# Nanobody Recognition of a DUF4176 Protein: Greasy Strands with a Charged Rim

The target here was a DUF4176 domain-containing protein from Bacillota, and the binder was a nanobody, a single antibody domain that reaches its target mainly through three loops, CDR1, CDR2 and CDR3. The site posed a mixed chemical problem. Its strands offered greasy and aromatic side chains, which reward close packing, while the loops around them carried both positive and negative charges, which punish a badly matched partner. Structures and outcomes alike were computed: the direction of each change in binding is a prediction that no measurement has confirmed.

Target sequence: MWNGLLPVGSIVMLEGGNERLMIIGNCIVKEADHSKIFDYAGCLFPTGYKDADHIYMFNREKISRVYCVGYLDDEADGWLDKMEDNLKGLRDGTIKVDL

Starting nanobody sequence: QVQLVESGGGLVQAGGSLRLSCAASGRTLSIFAVGWFRQAPGKEREIVGAIAPLGDETYYADSVRGRVTISRDYAQNTVYLQMNSLKPEDTAVYYCAAQGGYAGDLELDESDLDYWGQGTQVTVSS

In silico complex, binder last:
């Protein structure tokens, strides 16, 4: 199990899955139900983004394998730190979705 | 858009078996989480089970656990609900439904399902 947030561009497999996913987003709130908060959005690897039906939301606990960690620099690390803080606040109720 | 059509329902004696089919057209069904739901007369619709997209992970409600199996046939673009050891209380209209943009939780909420079939009647006689 991978405990920290992986950067965009990371390639993973989920438990019970048979296709690799590329992470394309962090800190995802489902629009229909704001109580559904996910660490990641991903798309199929290597085919990439197609449409909303091919976007998969999941939490780090579902990752069974990491094939590749995405590109990291200081800016990306700062973003991941911010997203960890946002996830914590959303899950404990101290931050609200204001969209 | 994906269109879902259930089939395989009918009248069966208690202890018997049925296999329901959820056939899809318009899009490949394996990209969706697919749930089976049922609604008995006078009751609220309830989940029977679900199967994950892009794999074979499954979830089954406690009321049917051990008696049902959900599977995919990738070539036929179809999801099956195999029901065994049927009881009169399994009598219901059975629906398949698909969730676009899988949300990582196979205990599917009806509000998260974007595409629904018309339903197929299963009647279990004593």

Residues are numbered sequentially along each chain, not by an antibody scheme. On the target, Leu14, Leu21, Leu44, Tyr56, Met57 and Phe58 lay in strands. Lys30, Lys36, Lys50, Glu15, Glu19 and Asp53 lay in loops, and Lys62 in a helix. The starting nanobody could not be placed on this surface with confidence, so its contacts were unknown. Each trial below was compared with the parent sequence, meaning the best design up to that point.

## Trial 1: valine in place of Gly101

Trial 1 put valine in place of the binder's Gly101, in CDR3. The swap came out behind the parent sequence in the prediction. Neither version had a reliable predicted placement, so no contact can explain the result. One inference is that the loop needed glycine's small size or flexibility here. The parent sequence stayed as it was.

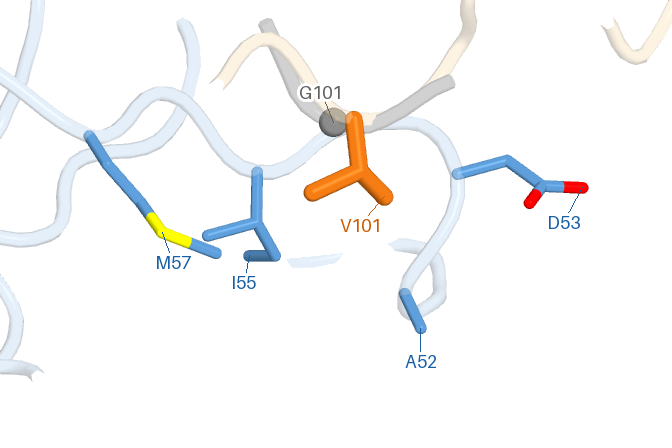
Close-up of valine in place of the binder's Gly101, with the old side chain gray, the new one orange, and target residues Ala52, Asp53, Ile55 and Met57 blue. The close-ups each come from a single predicted structure, whose polar contacts are dashed; some don't hold up in repeat predictions, and the text doesn't count them.

## Trial 2: methionine in place of Tyr102, glycine in place of Asp112

Two CDR3 swaps were made together: methionine in place of Tyr102 and glycine in place of Asp112. The pair was expected to hurt binding, and the parent sequence was kept. The first swap removed an aromatic ring and the second a negative charge. Either loss could have mattered, but without a trustworthy pose the two cannot be separated.

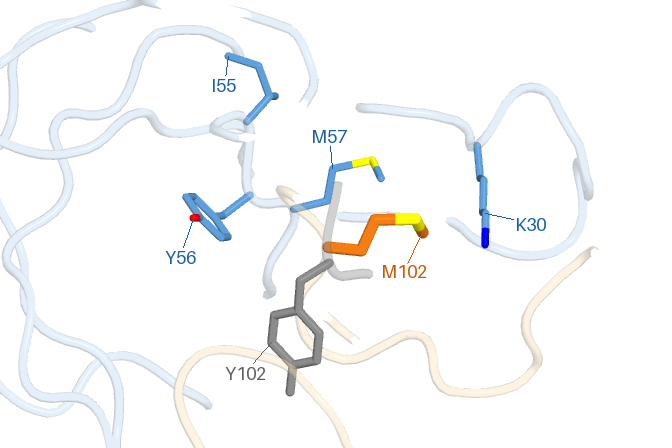
Close-up of methionine in place of the binder's Tyr102, with target residues Lys30, Ile55, Tyr56 and Met57.

## Trial 3: serine in place of Gly104

Serine in place of Gly104, again in CDR3, came out level with the parent sequence in the prediction and was not carried forward. Serine is small, so the change in bulk was modest, which may be why little changed. The contacts at this position were still unresolved.

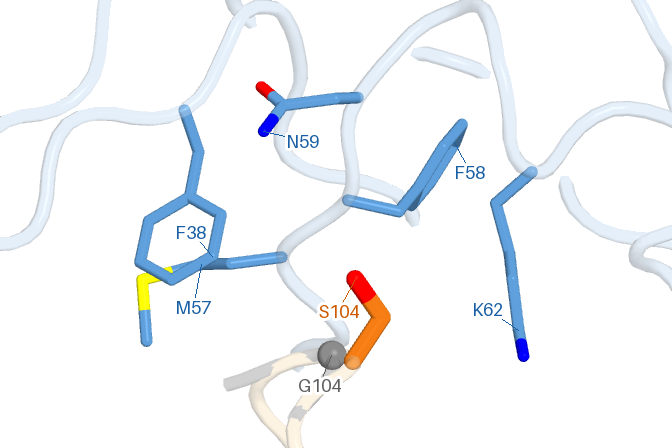
Close-up of serine in place of the binder's Gly104, with target residues Phe38, Met57, Phe58, Asn59 and Lys62.

## Trial 4: methionine in place of Arg27

Methionine in place of Arg27, in CDR1, was predicted to make almost no difference, and the parent sequence stood. The swap exchanged a positive charge for a neutral, greasy side chain. Perhaps that charge contributed little, though the uncertain placement left this open.

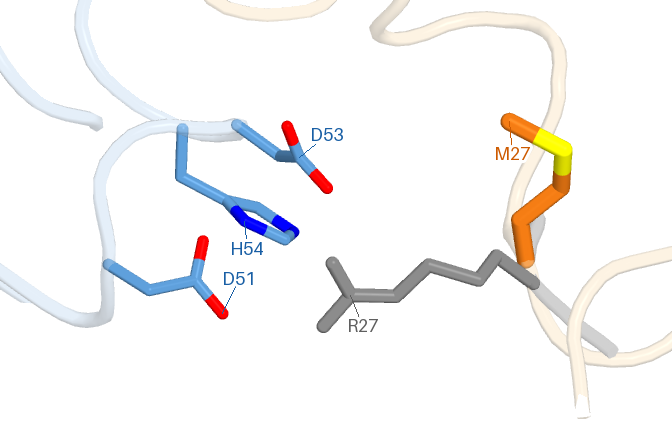
Close-up of methionine in place of the binder's Arg27, with target residues Asp51, Asp53 and His54.

## Trial 5: proline in place of Arg27, glutamine in place of Gly101

This trial combined proline in place of Arg27 with glutamine in place of Gly101. Together they came out behind in the prediction, and neither was kept. Glutamine, like the valine of trial 1, added bulk at position 101, which fits a preference for glycine there. Proline restricts the backbone, however, so it may share the blame.

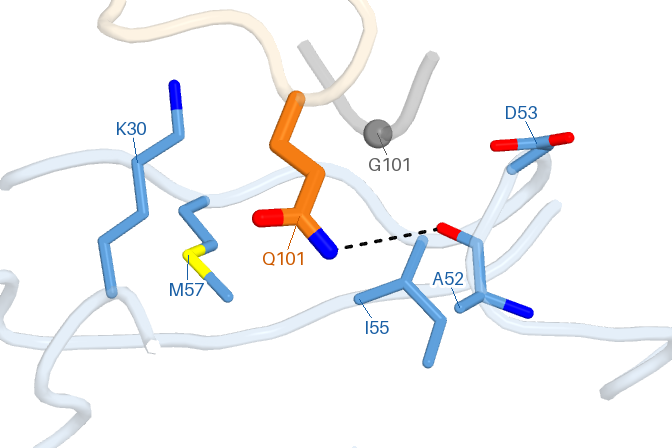
Close-up of glutamine in place of the binder's Gly101, with target residues Lys30, Ala52, Asp53, Ile55 and Met57.

## Trial 6: valine in place of Pro53, valine in place of Gly104

Valine replaced both Pro53, in CDR2, and Gly104, in CDR3. The double swap was expected to hurt, so the parent sequence was unchanged. Valine is bulkier than the serine that had been tolerated at 104, and size may have counted against it. The simultaneous loss of Pro53 prevents a firm assignment.

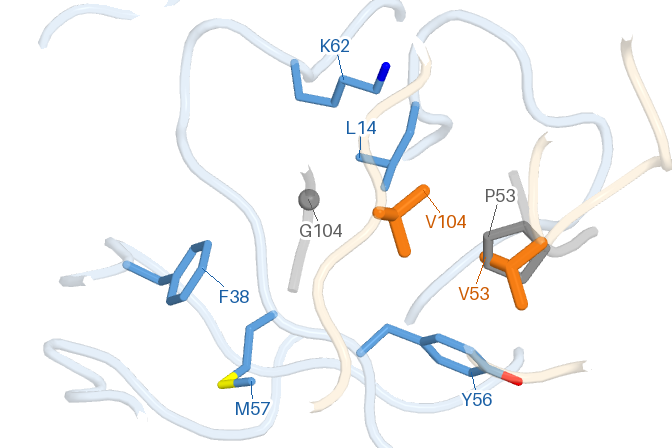
Close-up of valine in place of the binder's Gly104 and Pro53, with target residues Leu14, Phe38, Tyr56, Met57 and Lys62.

## Trial 7: serine in place of Asp109

Serine in place of Asp109, further along CDR3, finished about even with the parent sequence in the prediction and was set aside. The swap removed a negative charge while keeping a small polar side chain. The charge was apparently not critical, but no dependable contacts were available to show why.

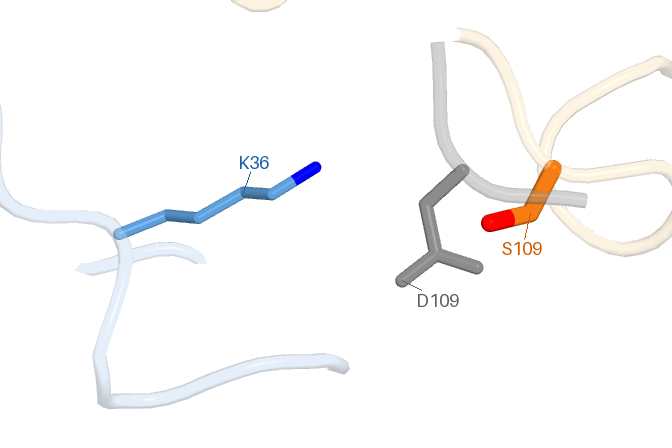
Close-up of serine in place of the binder's Asp109, with target residue Lys36.

## Trial 8: threonine in place of Leu54, asparagine in place of Gly104

Threonine in place of Leu54, in CDR2, was paired with asparagine in place of Gly104. The combination came out behind in the prediction, and the parent sequence remained. Threonine is more polar than leucine, and asparagine is larger than glycine. Either change might have been costly, and the structure could not say which.

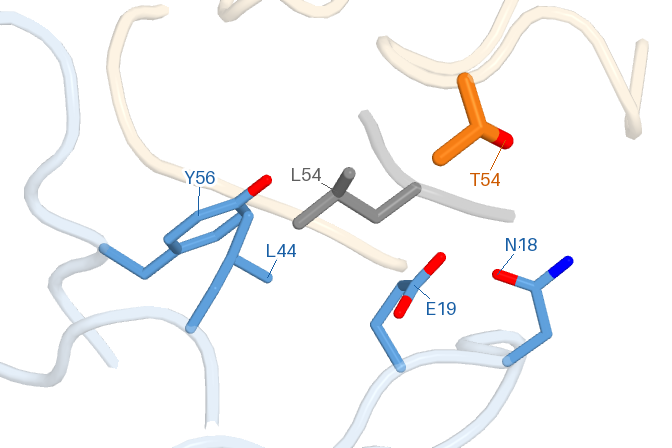
Close-up of threonine in place of the binder's Leu54, with target residues Asn18, Glu19, Leu44 and Tyr56.

## Trial 9: tyrosine in place of Ala103

Tyrosine in place of Ala103, in CDR3, came out ahead in the prediction and became part of the parent sequence. Alanine had no reliably modelled contacts. The new tyrosine lay against the target's Lys30, Phe38 and Met57. A plausible reason is size: its broad aromatic ring could cover greasy surface that alanine's single methyl group could not.

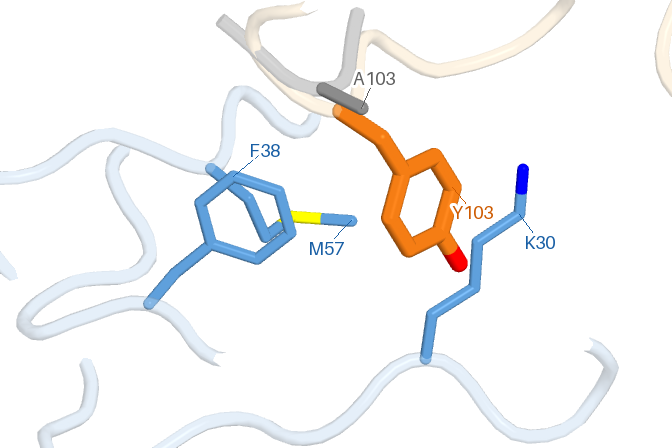
Close-up of tyrosine in place of the binder's Ala103, with target residues Lys30, Phe38 and Met57.

## Trial 10: methionine in place of Gly55, lysine in place of Asp56

Two neighbors in CDR2 changed together: methionine replaced Gly55 and lysine replaced Asp56. The pair came out far ahead in the prediction, and both were carried forward.

Before, Gly55 only grazed the target's Gly16, Gly17 and Asn18, while Asp56 shared a backbone-to-backbone hydrogen bond with Gly16. Afterward, Met55 packed against Leu14. Lys56 formed a backbone pair with Glu15, a salt bridge to that same residue, and contacts with Glu15 and Gly16; its backbone also hydrogen-bonded to Lys62. Methionine's greasy bulk and lysine's charge, opposite to that of Glu15, probably both suited this edge.

The whole binder also shifted. Ser30 gained a hydrogen bond to the target's Asn18, Tyr74 gained one to the backbone of Gly16, and Ile31 moved from His54 to Leu44. Arg27 lost salt bridges to Asp51 and Asp53. The gain therefore belongs to the pair and its new pose, not to either swap alone.

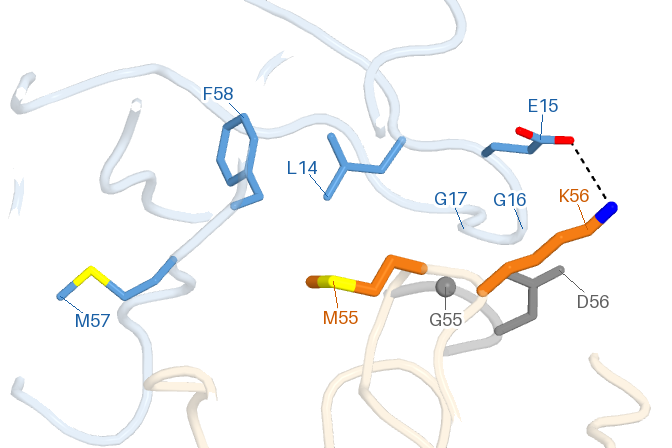
Close-up of lysine in place of the binder's Asp56 and methionine in place of Gly55, the old binder laid onto the new pose, with target residues Leu14, Glu15, Gly16, Gly17, Met57 and Phe58.

## Trial 11: valine in place of Leu54, arginine in place of Gln99

Valine in place of Leu54, in CDR2, was combined with arginine in place of Gln99, at the start of CDR3. The pair came out ahead in the prediction and joined the parent sequence.

The direct contacts did not explain why. Val54 touched the same target residues as leucine had, Glu19, Leu21 and Tyr56, and position 99 had no lasting contact before or after. Elsewhere, Ser30 now hydrogen-bonded to the target's Glu19, Ile31 also packed there, and Tyr103 touched Lys30. Against that, Lys56 lost its salt bridge to Glu15 and its side-chain packing on Glu15 and Gly16. The credit stays shared.

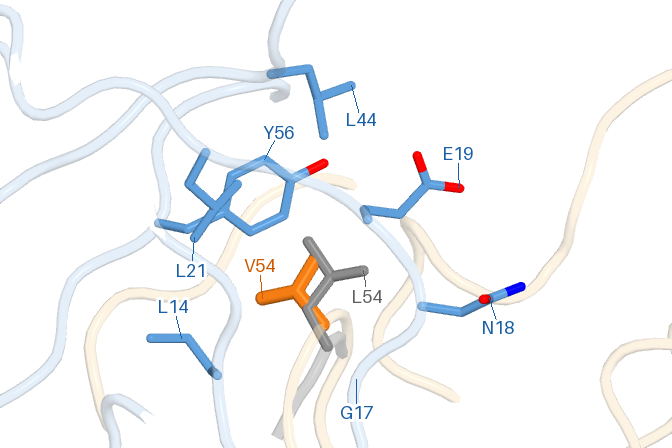
Close-up of valine in place of the binder's Leu54, with target residues Leu14, Gly17, Asn18, Glu19, Leu21, Leu44 and Tyr56.

## Trial 12: arginine in place of Tyr103

Arginine in place of Tyr103 came out far behind in the prediction and was rejected. In the parent sequence, the tyrosine packed on the target's Lys30, Ile55 and Met57, and its side chain hydrogen-bonded to the backbone of Ala52. Arginine kept only faint contact with Lys30, Phe38, Asp53 and Met57. Its positive charge was likely a poor match for nearby Lys30.

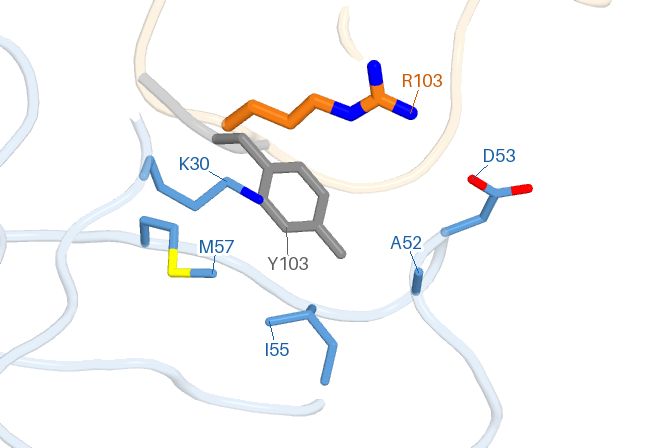
Close-up of arginine in place of the binder's Tyr103, with target residues Lys30, Ala52, Asp53, Ile55 and Met57.

## Trial 13: leucine in place of Ile31, aspartate in place of Tyr103

Leucine in place of Ile31, in CDR1, accompanied aspartate in place of Tyr103. The pair was expected to hurt, and the parent sequence was retained.

Leu31 kept isoleucine's contacts with the target's Glu19 and Leu44, and its backbone hydrogen bond to Tyr56. Asp103 formed a salt bridge to Lys30 but lost tyrosine's contacts with Ile55, Met57 and Ala52. A matched charge apparently did not make up for the lost aromatic surface. Ser30 also lost its bond to Glu19, and Val54 its packing on Leu21, so the cost cannot be pinned on position 103 alone.

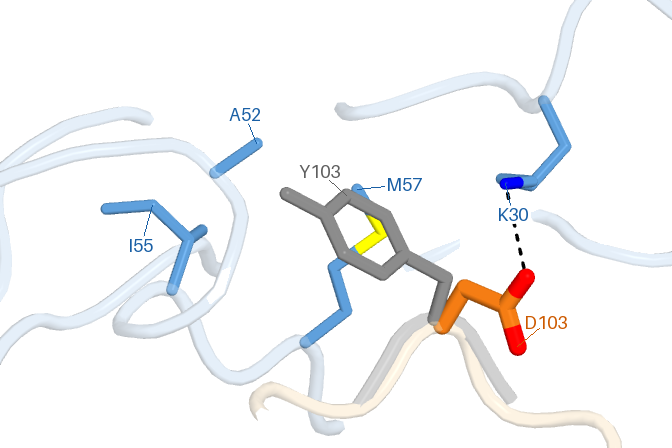
Close-up of aspartate in place of the binder's Tyr103, with target residues Lys30, Ala52, Ile55 and Met57.

## Trial 14: arginine in place of Gly100, arginine in place of Gly104

Arginine replaced two CDR3 glycines, Gly100 and Gly104. The double swap came out far behind in the prediction, leaving the parent sequence in place. Gly100 had made only slight contact with the target's Asp53, whereas the backbone of Gly104 had hydrogen-bonded to Lys36. With both arginines present, neither position could be placed with confidence. Two long, positively charged side chains may have been too bulky for this loop, but their separate effects are unknown.

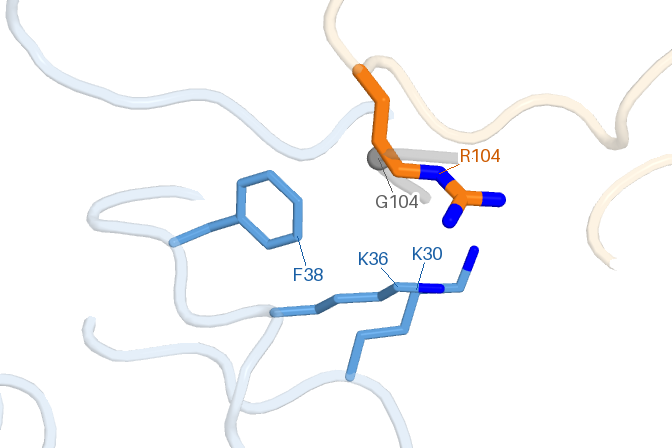
Close-up of arginine in place of the binder's Gly104, with target residues Lys30, Lys36 and Phe38.

## Trial 15: glutamate in place of Ile31, alanine in place of Met55

Glutamate in place of Ile31 was joined by alanine in place of Met55. Together they came out far behind in the prediction, and the parent sequence was kept.

Glu31 gained a hydrogen bond and packing with the target's His54 and kept the backbone bond to Tyr56, but lost isoleucine's packing on Glu19 and Leu44. Ala55 no longer reached Leu14 and only skimmed Glu15, Gly16 and Gly17. The likeliest common cause is lost greasy contact. Nearby, Lys56 packed on Gly16 but lost its backbone bond to Lys62, Ser30 lost Glu19, and Val54 lost Leu21. The pair cannot be divided further.

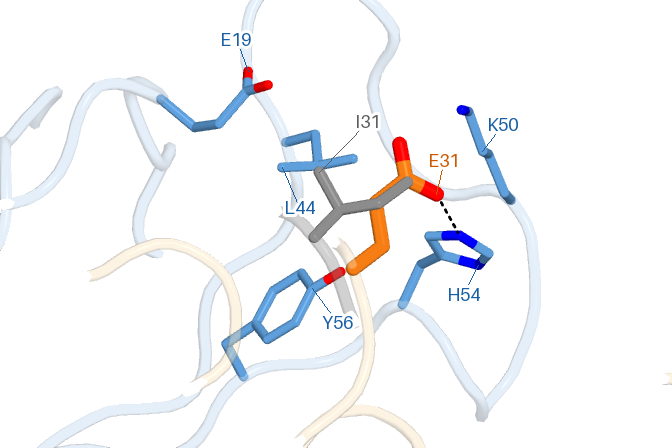
Close-up of glutamate in place of the binder's Ile31, with target residues Glu19, Leu44, Lys50, His54 and Tyr56.

## Trial 16: asparagine in place of Asp105

Asparagine in place of Asp105, in CDR3, was predicted to leave binding essentially unchanged and was not adopted. Neither side chain had a lasting contact with the target, which fits the small effect of removing the charge.

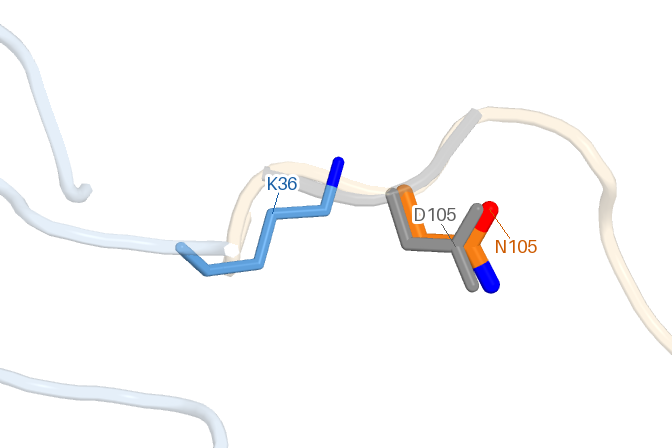
Close-up of asparagine in place of the binder's Asp105, with target residue Lys36.

## The best design

The overall best was the parent sequence established in trial 11. It differed from the start by Val54, Met55, Lys56, Arg99 and Tyr103, was predicted to bind far better, and had a confidently modelled interface.

Final nanobody sequence: QVQLVESGGGLVQAGGSLRLSCAASGRTLSIFAVGWFRQAPGKEREIVGAIAPVMKETYYADSVRGRVTISRDYAQNTVYLQMNSLKPEDTAVYYCAARGGYYGDLELDESDLDYWGQGTQVTVSS

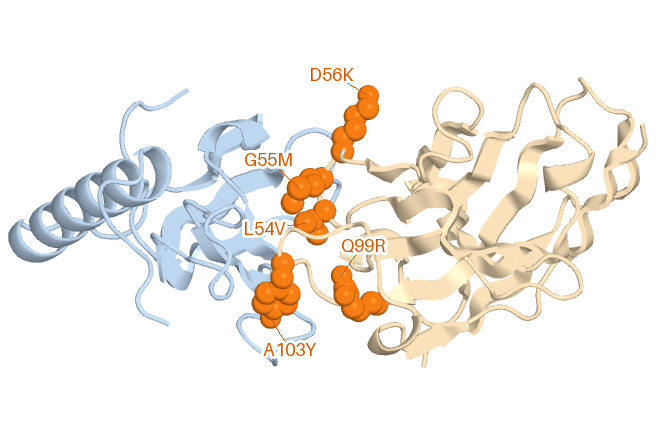
The whole final complex, with the target pale blue, the binder pale orange, and the side chains that differ from the start shown as orange spheres.

## What this target wants from a binder

The predictions favored a large aromatic side chain at binder position 103, the best-supported lesson here. Tyrosine beat alanine and arginine in single swaps, and aspartate fell behind in a pair. Tyr103 covered the target's Ile55 and Met57, lay against Lys30, and bonded to the backbone of Ala52.

In CDR2, they favored a greasy side chain at 55 to meet Leu14, and lysine at 56, though those two arrived together. Lys56 held on through backbone bonds to Glu15 and Lys62 in the final model, so its side-chain salt bridge was not a lasting feature. Position 54 suited a nonpolar residue facing Leu21 and Tyr56; threonine there fell behind, but only alongside another swap. In CDR1, Ile31 filled a similar role against Leu44. Leucine preserved its contacts, while glutamate lost them.

The CDR3 glycines called for restraint. Gly101 formed a backbone pair with the target's Asp53, and both larger replacements fell behind, one of them on its own. Gly104 used its backbone to reach Lys36. Serine was tolerated there, while larger residues appeared only in losing pairs. Tyr102 paired through its backbone with Ile55 and Met57 and packed on Tyr56, so it is a sensible residue to keep, though its one test was shared.

Positions 27, 105 and 109 each tolerated a single swap with little predicted change. The predictions favor spending effort on greasy contact with the strands first, keeping the CDR3 glycines small, and avoiding added positive charge near Lys30 and Lys36.